# Shaping a nanobody for an RRM domain

A loop tryptophan, with its broad aromatic ring, is the most distinctive residue of this site on an RRM domain-containing protein from Protostomia.

Target sequence: MVSSLEENILESTVIRARGLPWQCTDQDVAKFFRGLDIEKGGVALCLSSQGRRNGEALVRFSTVEHRELALRRHKHHIEQRYIEVYKASGRDFLNVAGGK

Starting nanobody: QVQLVESGGGLVQTGGSLRLSCAASGRTSSIIESGWFRQAPGKEREFVSSISWGGRYTFYANSVKGRFTISRDNAKNTVYLQMNSLKAEDTAVYYCAAETKDSTRRSGEDLPEYWGQGTQVTVSS

Predicted structure:
């Protein structure tokens, strides 16, 4: 199944960040992951089911290595907020970034 | 566990000033960020400003930068929004909001999770 393989590959390059300040920007997220190579358009700020920002973002890195390094920034800070970093699915990223 | 009550809204002329207050009660020690949103008739609620725990970090919507100042009085558990150089487009219901550190927040839920009832600000020419 092509979609299953594609999802597995995308899952290897995507993370979910949680705990972001309410109006955290793409640039703020990129600064948190400074030194790691984020794909162009690779920061997607998440919305709740109500259409408002929910303090989360999905980030797609250019390589598996950089995604793995990103996971090690779990509980580092943006402006004294602990930022949690988790593995995330490529489908979630495509859904948020694609405007679905 | 957190209750928010806004005050300080009213009618003011263009160029004038108002100060909004948001008094927090309940489990206020768990609050990690407080701030303000506003909603004009026929529009979606939009972010205005927020301030982190301890007051070191502040954020402003581009439309209010340089005119609005958010501040916090920890002793009173109160957050203030000083609104200067008011314009007609600032007319809206202003809502206080807060996020807490002890939340069992599910992934994907709205933030902030606590809201006041709102206070009306009307700017007339």
């Amino acid at each position: 199944m092509v979609s299953s393989l594609e999802e597995n590959i995308l899952e290897s390059t995507v993370i979910r960040a949680r705990g972001l300040p309410w109006q955290c920007t793409d640039q703020d997220v990129a600064k948190f992951f400074r030194g790691l190579d984020i794909e162009k358009g690779g920061v997607a700020l998440c919305l709740s089911s109500q259409g408002r920002r929910n303090g989360e973002a999905l980030v797609r890195f250019s390589t598996v290595e950089h995604r793995e390094l990103a996971l090690r920034r779990h509980k580092h800070h943006i402006e004294q907020r602990y930022i949690e970093v988790y593995k995330a699915s490529g489908r979630d990223f495509l859904n948020v970034a694609g405007g679905k | 566990q957190v209750q928010l009550v806004e005050s300080g809204g009213g009618l003011v002329q263009t160029g004038g000033s108002l100060r909004l207050s948001c008094a927090a009660s309940g489990r206020t020690s768990s609050i990690i960020e407080s701030g303000w949103f506003r909603q004009a008739p026929g529009k979606e609620r939009e972010f205005v400003s927020s301030i982190s725990w301890g007051g070191r970090y502040t954020f402003y919507a581009n439309s209010v930068k340089g005119r609005f100042t958010i501040s916090r009085d920890n002793a009173k558990n109160t957050v203030y929004l000083q609104m200067n150089s008011l314009k007609a487009e600032d007319t809206a219901v202003y809502y206080c909001a807060a996020e807490t550190k002890d939340s069992t927040r599910r992934s994907g839920e709205d933030l902030p999770e606590y809201w006041g009832q709102g206070t009306q600000v009307t700017v007339s020419s």

The structures and binding effects below are computed estimates, plausible perhaps, but never measured. Numbering runs sequentially along each chain, without an antibody scheme. Every mutation is made in the binder, on the best design so far, called the incumbent.

## Variant 1

Problem: Is Arg105→Gly/Ser107→Val a gain or a loss for binding?

Solution: Seemingly neither; the prediction is a wash. CDR3 gives up a positive charge and a hydroxyl, but the variant, like the starting design, finds no reliable placement on the target. The start remains the incumbent.

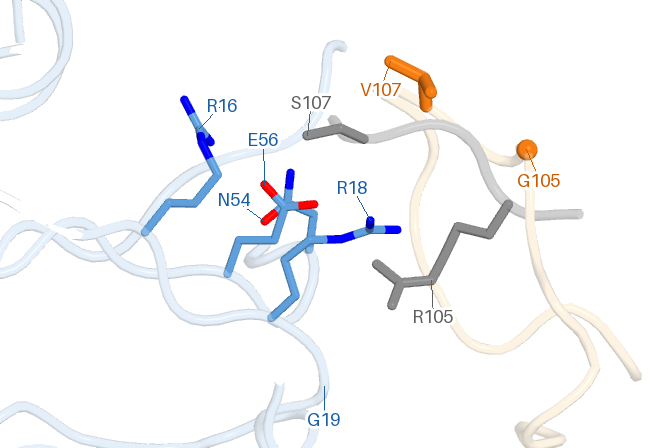
Arg105→Gly/Ser107→Val near target Arg18, Asn54 and Glu56, with old side chains gray, new ones orange and target residues blue. Only one of the repeated predictions is pictured each time, with dashes for its possible hydrogen bonds; some don't hold up in repeat predictions, and the text doesn't count them.

## Variant 2

Problem: If the incumbent acquires Ala97→Tyr/Glu109→Thr, which way does binding move?

Solution: Downward, by prediction, so both are dropped. CDR3 gains a bulky ring at its base and loses an acid further along. Neither design docks convincingly, so contacts cannot explain the decline.

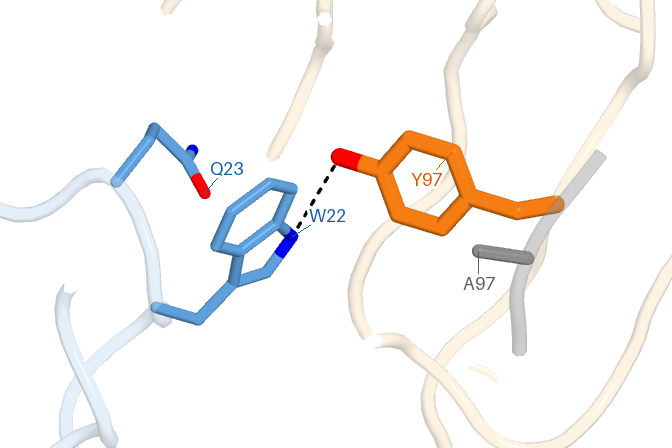
Ala97→Tyr with target Trp22 and Gln23.

## Variant 3

Problem: Is the Phe59→Leu/Gly108→Ile variant a stronger binder?

Solution: No, it is modelled as weaker and set aside. CDR2 loses an aromatic ring and CDR3 a flexible glycine. With the placement still uncertain, neither can be singled out.

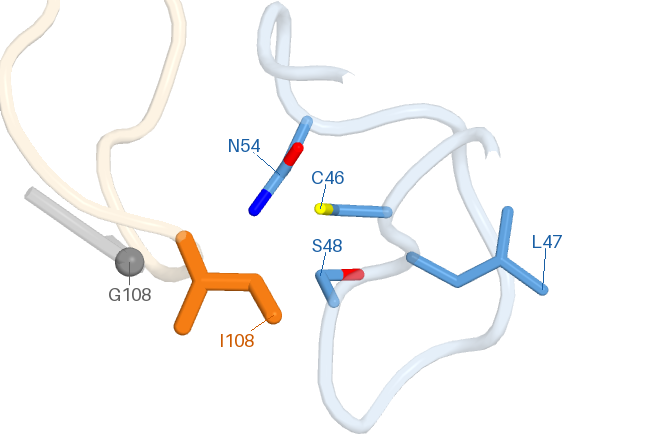
Gly108→Ile with target Cys46, Leu47, Ser48 and Asn54.

## Variant 4

Problem: Is Glu99→Trp/Arg105→Lys an upgrade?

Solution: No, a predicted downgrade, and the start stays. CDR3 exchanges an acid for a large aromatic and one base for another, with no dependable interface to show why this hurts.

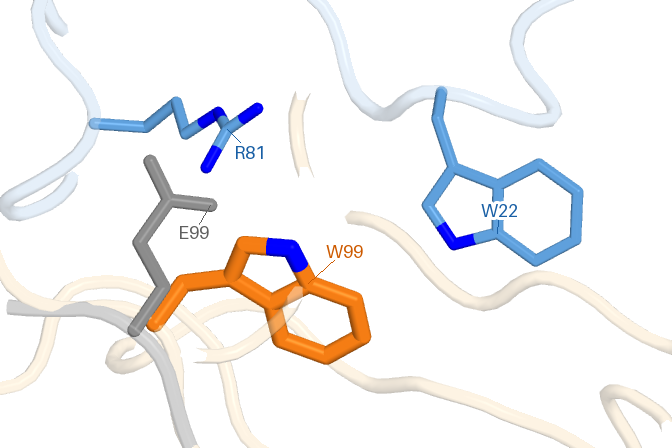
Glu99→Trp with target Trp22 and Arg81, the old binder overlaid on the new pose.

## Variant 5

Problem: What consequence does Tyr57→Arg have for binding?

Solution: Essentially none is expected. A flexible cation in place of this CDR2 ring leaves the docking unresolved, and the mutation is not kept.

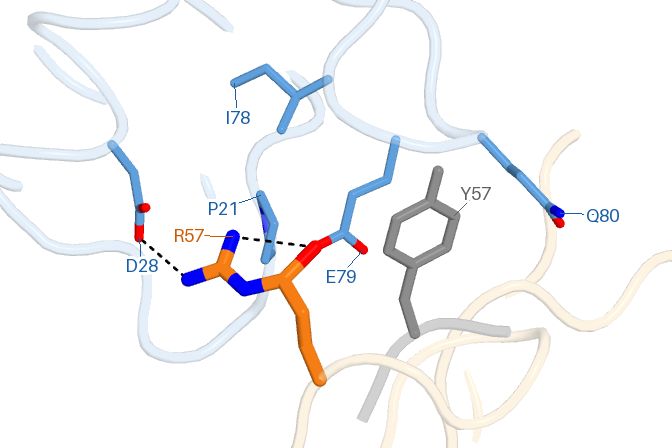
Tyr57→Arg with target Pro21, Asp28, Ile78 and Glu79.

## Variant 6

Problem: Would you call Tyr57→Trp/Gly108→Ser a gain or a loss?

Solution: Neither, as computed, so the incumbent stands. Contacts do become readable: Trp57 in CDR2 lies against target Pro21, Asp28, Ile78 and Glu79, while Ser108 in CDR3 has no consistent partner. The broad indole may suit this patch, though the pair brings no clear benefit.

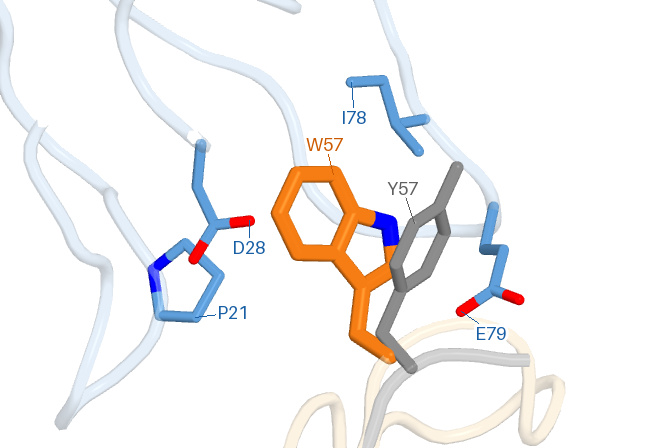
Tyr57→Trp with target Pro21, Asp28, Ile78 and Glu79, the old binder overlaid on the new pose.

## Variant 7

Problem: Suppose the incumbent acquires Ser52→Leu/Tyr57→Trp: where does binding go?

Solution: Upward, in the prediction, and both mutations are carried forward. Where the start has no settled interface, CDR2 now sets Leu52 against target Pro21, Glu79 and Arg81. Binder Trp57 rests on target Asp28, Lys31, Ile78 and Glu79, with a backbone hydrogen bond to Glu79. The two hydrophobic side chains probably cover the proline, the isoleucine and the carbon stems of their charged neighbours. Since they arrive together, the credit belongs to the pair.

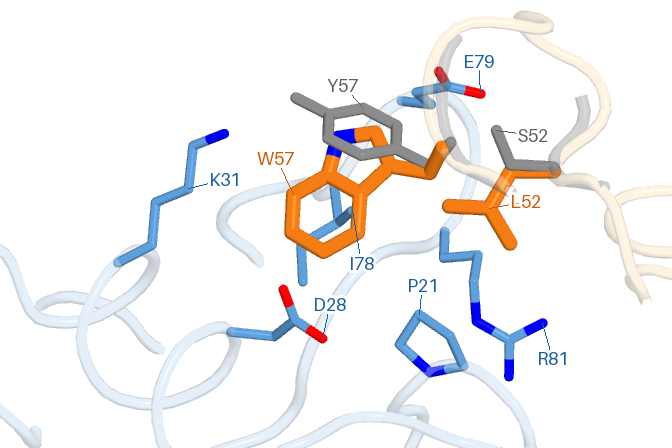
Ser52→Leu/Tyr57→Trp with target Pro21, Asp28, Lys31, Ile78, Glu79 and Arg81, the old binder overlaid on the new pose.

## Variant 8

Problem: Does Leu52→Asn make a stronger binder?

Solution: No, a weaker one is predicted, and leucine stays. Its contacts with target Pro21, Glu79 and Arg81 give way to an uncertain placement. Asparagine is similar in size but polar, which suggests that this CDR2 position needs a nonpolar surface.

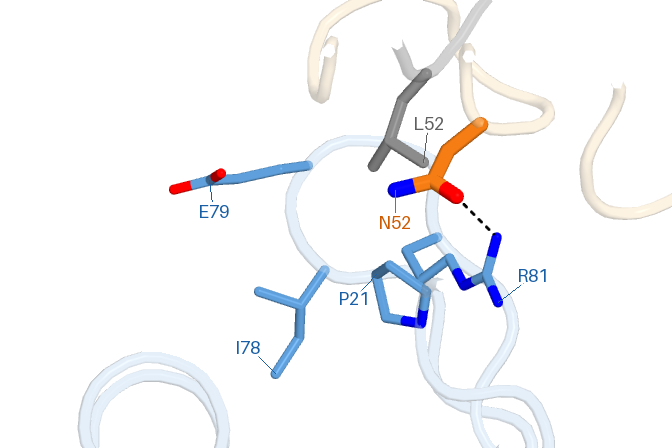
Leu52→Asn with target Pro21, Ile78, Glu79 and Arg81.

## Variant 9

Problem: Is Leu52→Ile an upgrade?

Solution: More of a sidegrade, as modelled, so leucine is retained. Isoleucine meets the same target residues, Pro21, Glu79 and Arg81, so hydrophobicity appears to matter more than branching. A new salt bridge from binder Arg106 to target Glu84 adds no evident advantage.

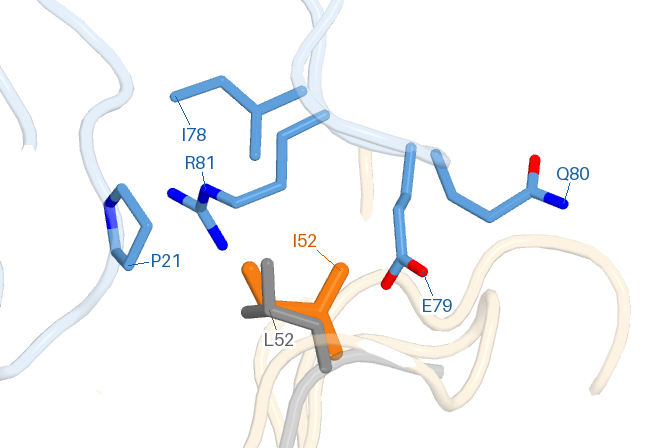
Leu52→Ile with target Pro21, Glu79 and Arg81.

## Variant 10

Problem: What does Phe59→Trp do to binding?

Solution: Predicted binding becomes stronger, and this variant takes over. In CDR2, tryptophan preserves phenylalanine's packing against target Pro21 and Gln23 and adds a hydrogen bond to target Asp28. Its ring NH, a donor that phenylalanine lacks, plausibly explains the gain.

The surroundings adjust too. Binder Arg56 forms a salt bridge with target Glu79, while binder Leu52 and Trp53 leave target Arg81 and Gln80, respectively, and binder Trp57 loses its backbone bond to Glu79.

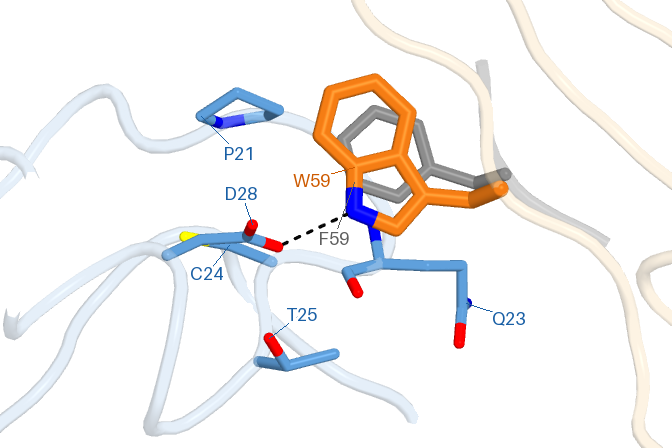
Phe59→Trp with target Pro21, Gln23 and Asp28.

## Variant 11

Problem: Does Gly55→Thr/Glu99→Asp count as a gain or a loss?

Solution: A large predicted loss, and neither is kept. Glu99 in CDR3 touches and hydrogen-bonds to target Trp22 and forms a salt bridge with target Arg81. Aspartate keeps the Trp22 contacts but loses the bridge, perhaps because it is shorter.

In CDR2, Gly55 only grazes target Glu79, whereas threonine leans on target Gln80. The backbone bonds from binder Gly54 and Arg56 to Glu79 disappear, and new contacts elsewhere do not compensate. A disturbed glycine turn, the shortened acid or both could be responsible.

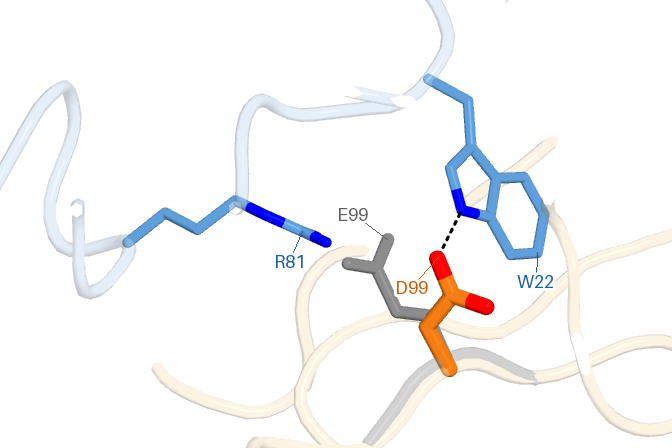
Glu99→Asp with target Trp22 and Arg81, the old binder overlaid on the new pose.

## Variant 12

Problem: With Leu52→Arg/Ala98→Leu, which direction does binding take?

Solution: Steeply downward, by prediction, so the pair is discarded. Where leucine meets target Pro21 and Glu79, arginine keeps Pro21 and hydrogen-bonds to the backbone of target Gly19 and Leu20. Binder position 98 only brushes target Trp22 either way.

The nanobody shifts, losing the salt bridge from its Glu33 to target Arg81 and the backbone bonds from its Gly54 and Arg56 to target Glu79. Binder Asp110 gains bonds to target Ser48 and Arg52, but binder Arg105 nears the like-charged target Arg18. A long cation at a hydrophobic contact is a plausible cause, though it is not tested alone.

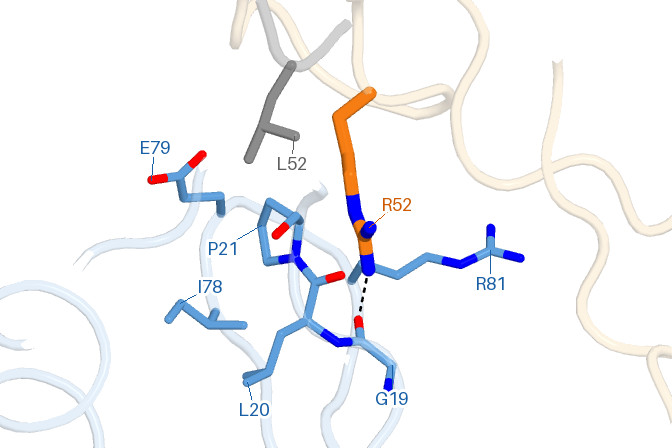
Leu52→Arg with target Gly19, Leu20, Pro21, Glu79 and Arg81.

## Variant 13

Problem: Is the Ala98→Ile variant a stronger binder?

Solution: No, it is expected to bind about as well, and alanine stays. This CDR3 position still only skims target Trp22, while binder Trp53 regains target Gln80. Tolerance of bulk here hints that arginine is the greater problem in variant 12.

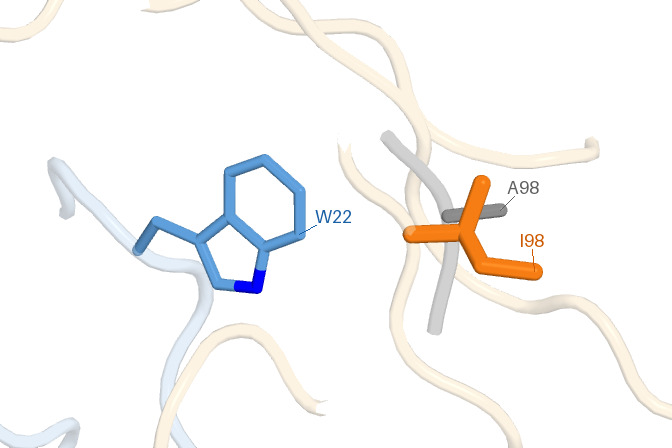
Ala98→Ile with target Trp22.

## Variant 14

Problem: Is Glu33→Tyr/Ser34→Arg an upgrade?

Solution: No, a severe computed downgrade, and the incumbent holds. Glu33 in CDR1 sits against target Pro21 and Trp22, hydrogen-bonds to the Trp22 backbone and pairs with target Arg81; binder Ser34 hardly reaches Trp22. The variant no longer docks reliably. Losing that well-connected acid is a likely cause, though the added bulk and positive charge may contribute.

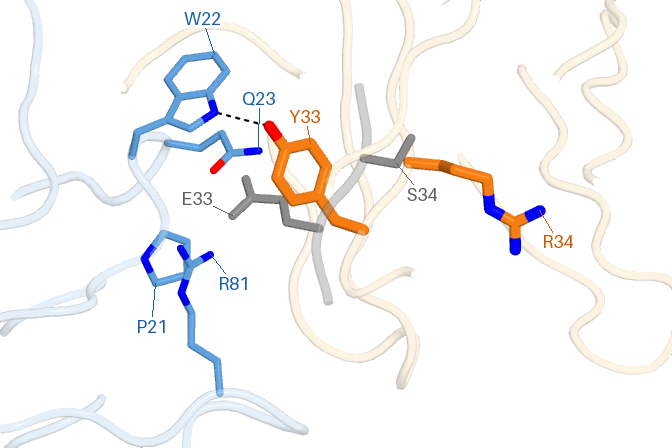
Glu33→Tyr/Ser34→Arg with target Pro21, Trp22, Gln23 and Arg81.

## Variant 15

Problem: What consequence does Leu52→Met/Gly108→Asp have?

Solution: Modelled binding is about unchanged, and neither is adopted. Methionine keeps leucine's contacts with target Pro21 and Glu79 and also reaches Ile78 and Arg81, consistent with several nonpolar shapes fitting here. Binder position 108 stays peripheral, trading a faint contact with target Asn54 for faint ones with Ser48 and Gln50.

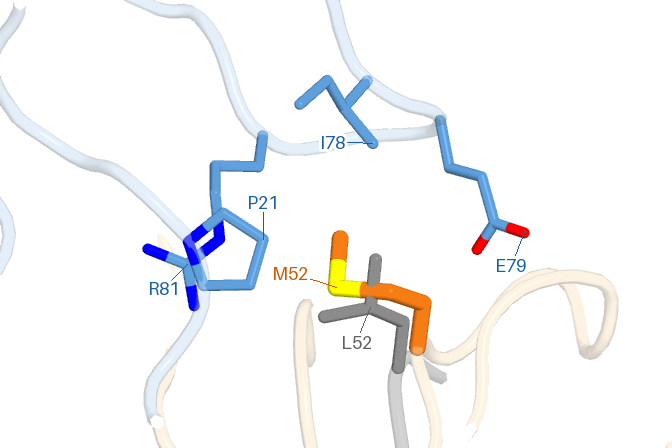
Leu52→Met with target Pro21, Ile78, Glu79 and Arg81.

## Variant 16

Problem: Is Arg56→Thr/Glu109→Asn a gain or a loss?

Solution: A predicted gain, and both are kept. In CDR2, Thr56 retains the backbone bond to target Glu79 and replaces arginine's salt bridge with a hydrogen bond, which a short hydroxyl side chain may make at little cost in flexibility.

In CDR3, Glu109 lightly touches target Ser48 and Asn54, and asparagine only the latter. Neighbouring binder Asp110 now hydrogen-bonds to target Ser48 and nestles against it and target Arg52. Removing the adjacent acid may help it settle, but the mutations' contributions cannot be separated.

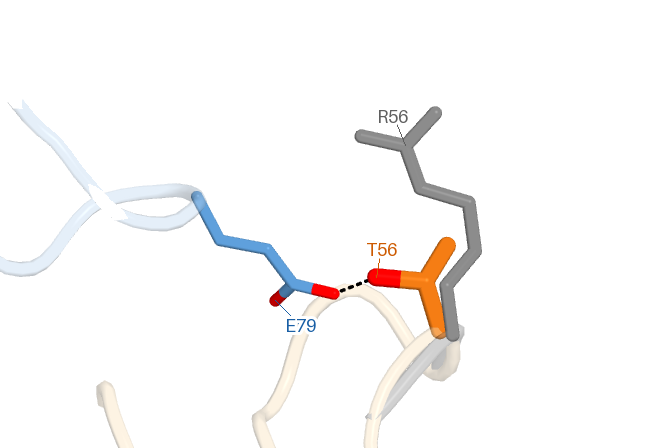
Arg56→Thr with target Glu79.

## What this target wants

The best design overall is variant 16, carrying Ser52→Leu/Arg56→Thr/Tyr57→Trp/Phe59→Trp/Glu109→Asn. It is predicted to bind far better than the start, with a confidently modelled interface.

Final sequence: QVQLVESGGGLVQTGGSLRLSCAASGRTSSIIESGWFRQAPGKEREFVSSILWGGTWTWYANSVKGRFTISRDNAKNTVYLQMNSLKAEDTAVYYCAAETKDSTRRSGNDLPEYWGQGTQVTVSS

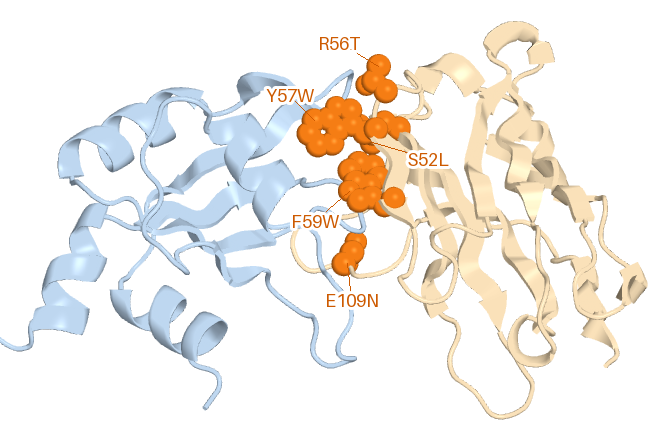
The whole final complex, target pale blue and binder pale orange, with side chains that differ from the start as orange spheres.

The predictions favor a hydrophobic CDR2 face around target Pro21 and Ile78: leucine or a similar nonpolar residue at 52, tryptophan at 57, and a tryptophan at 59 that also hydrogen-bonds to target Asp28. Between them, binder Gly54, Gly55 and Thr56 hold target Glu79 through backbone bonds.

Target Trp22 is surrounded by binder Glu33, Phe37, Ser50, Glu99, Arg105 and Pro112, with both glutamates also reaching target Arg81. Binder Asp110 supplies a further acid for target Arg52.

The predictions disfavor asparagine at binder position 52. Less certainly, since these come in pairs, they disfavor arginine there, replacing Glu33 or Glu99, and adding a side chain at Gly55. Extra contacts alone do not ensure better predicted binding.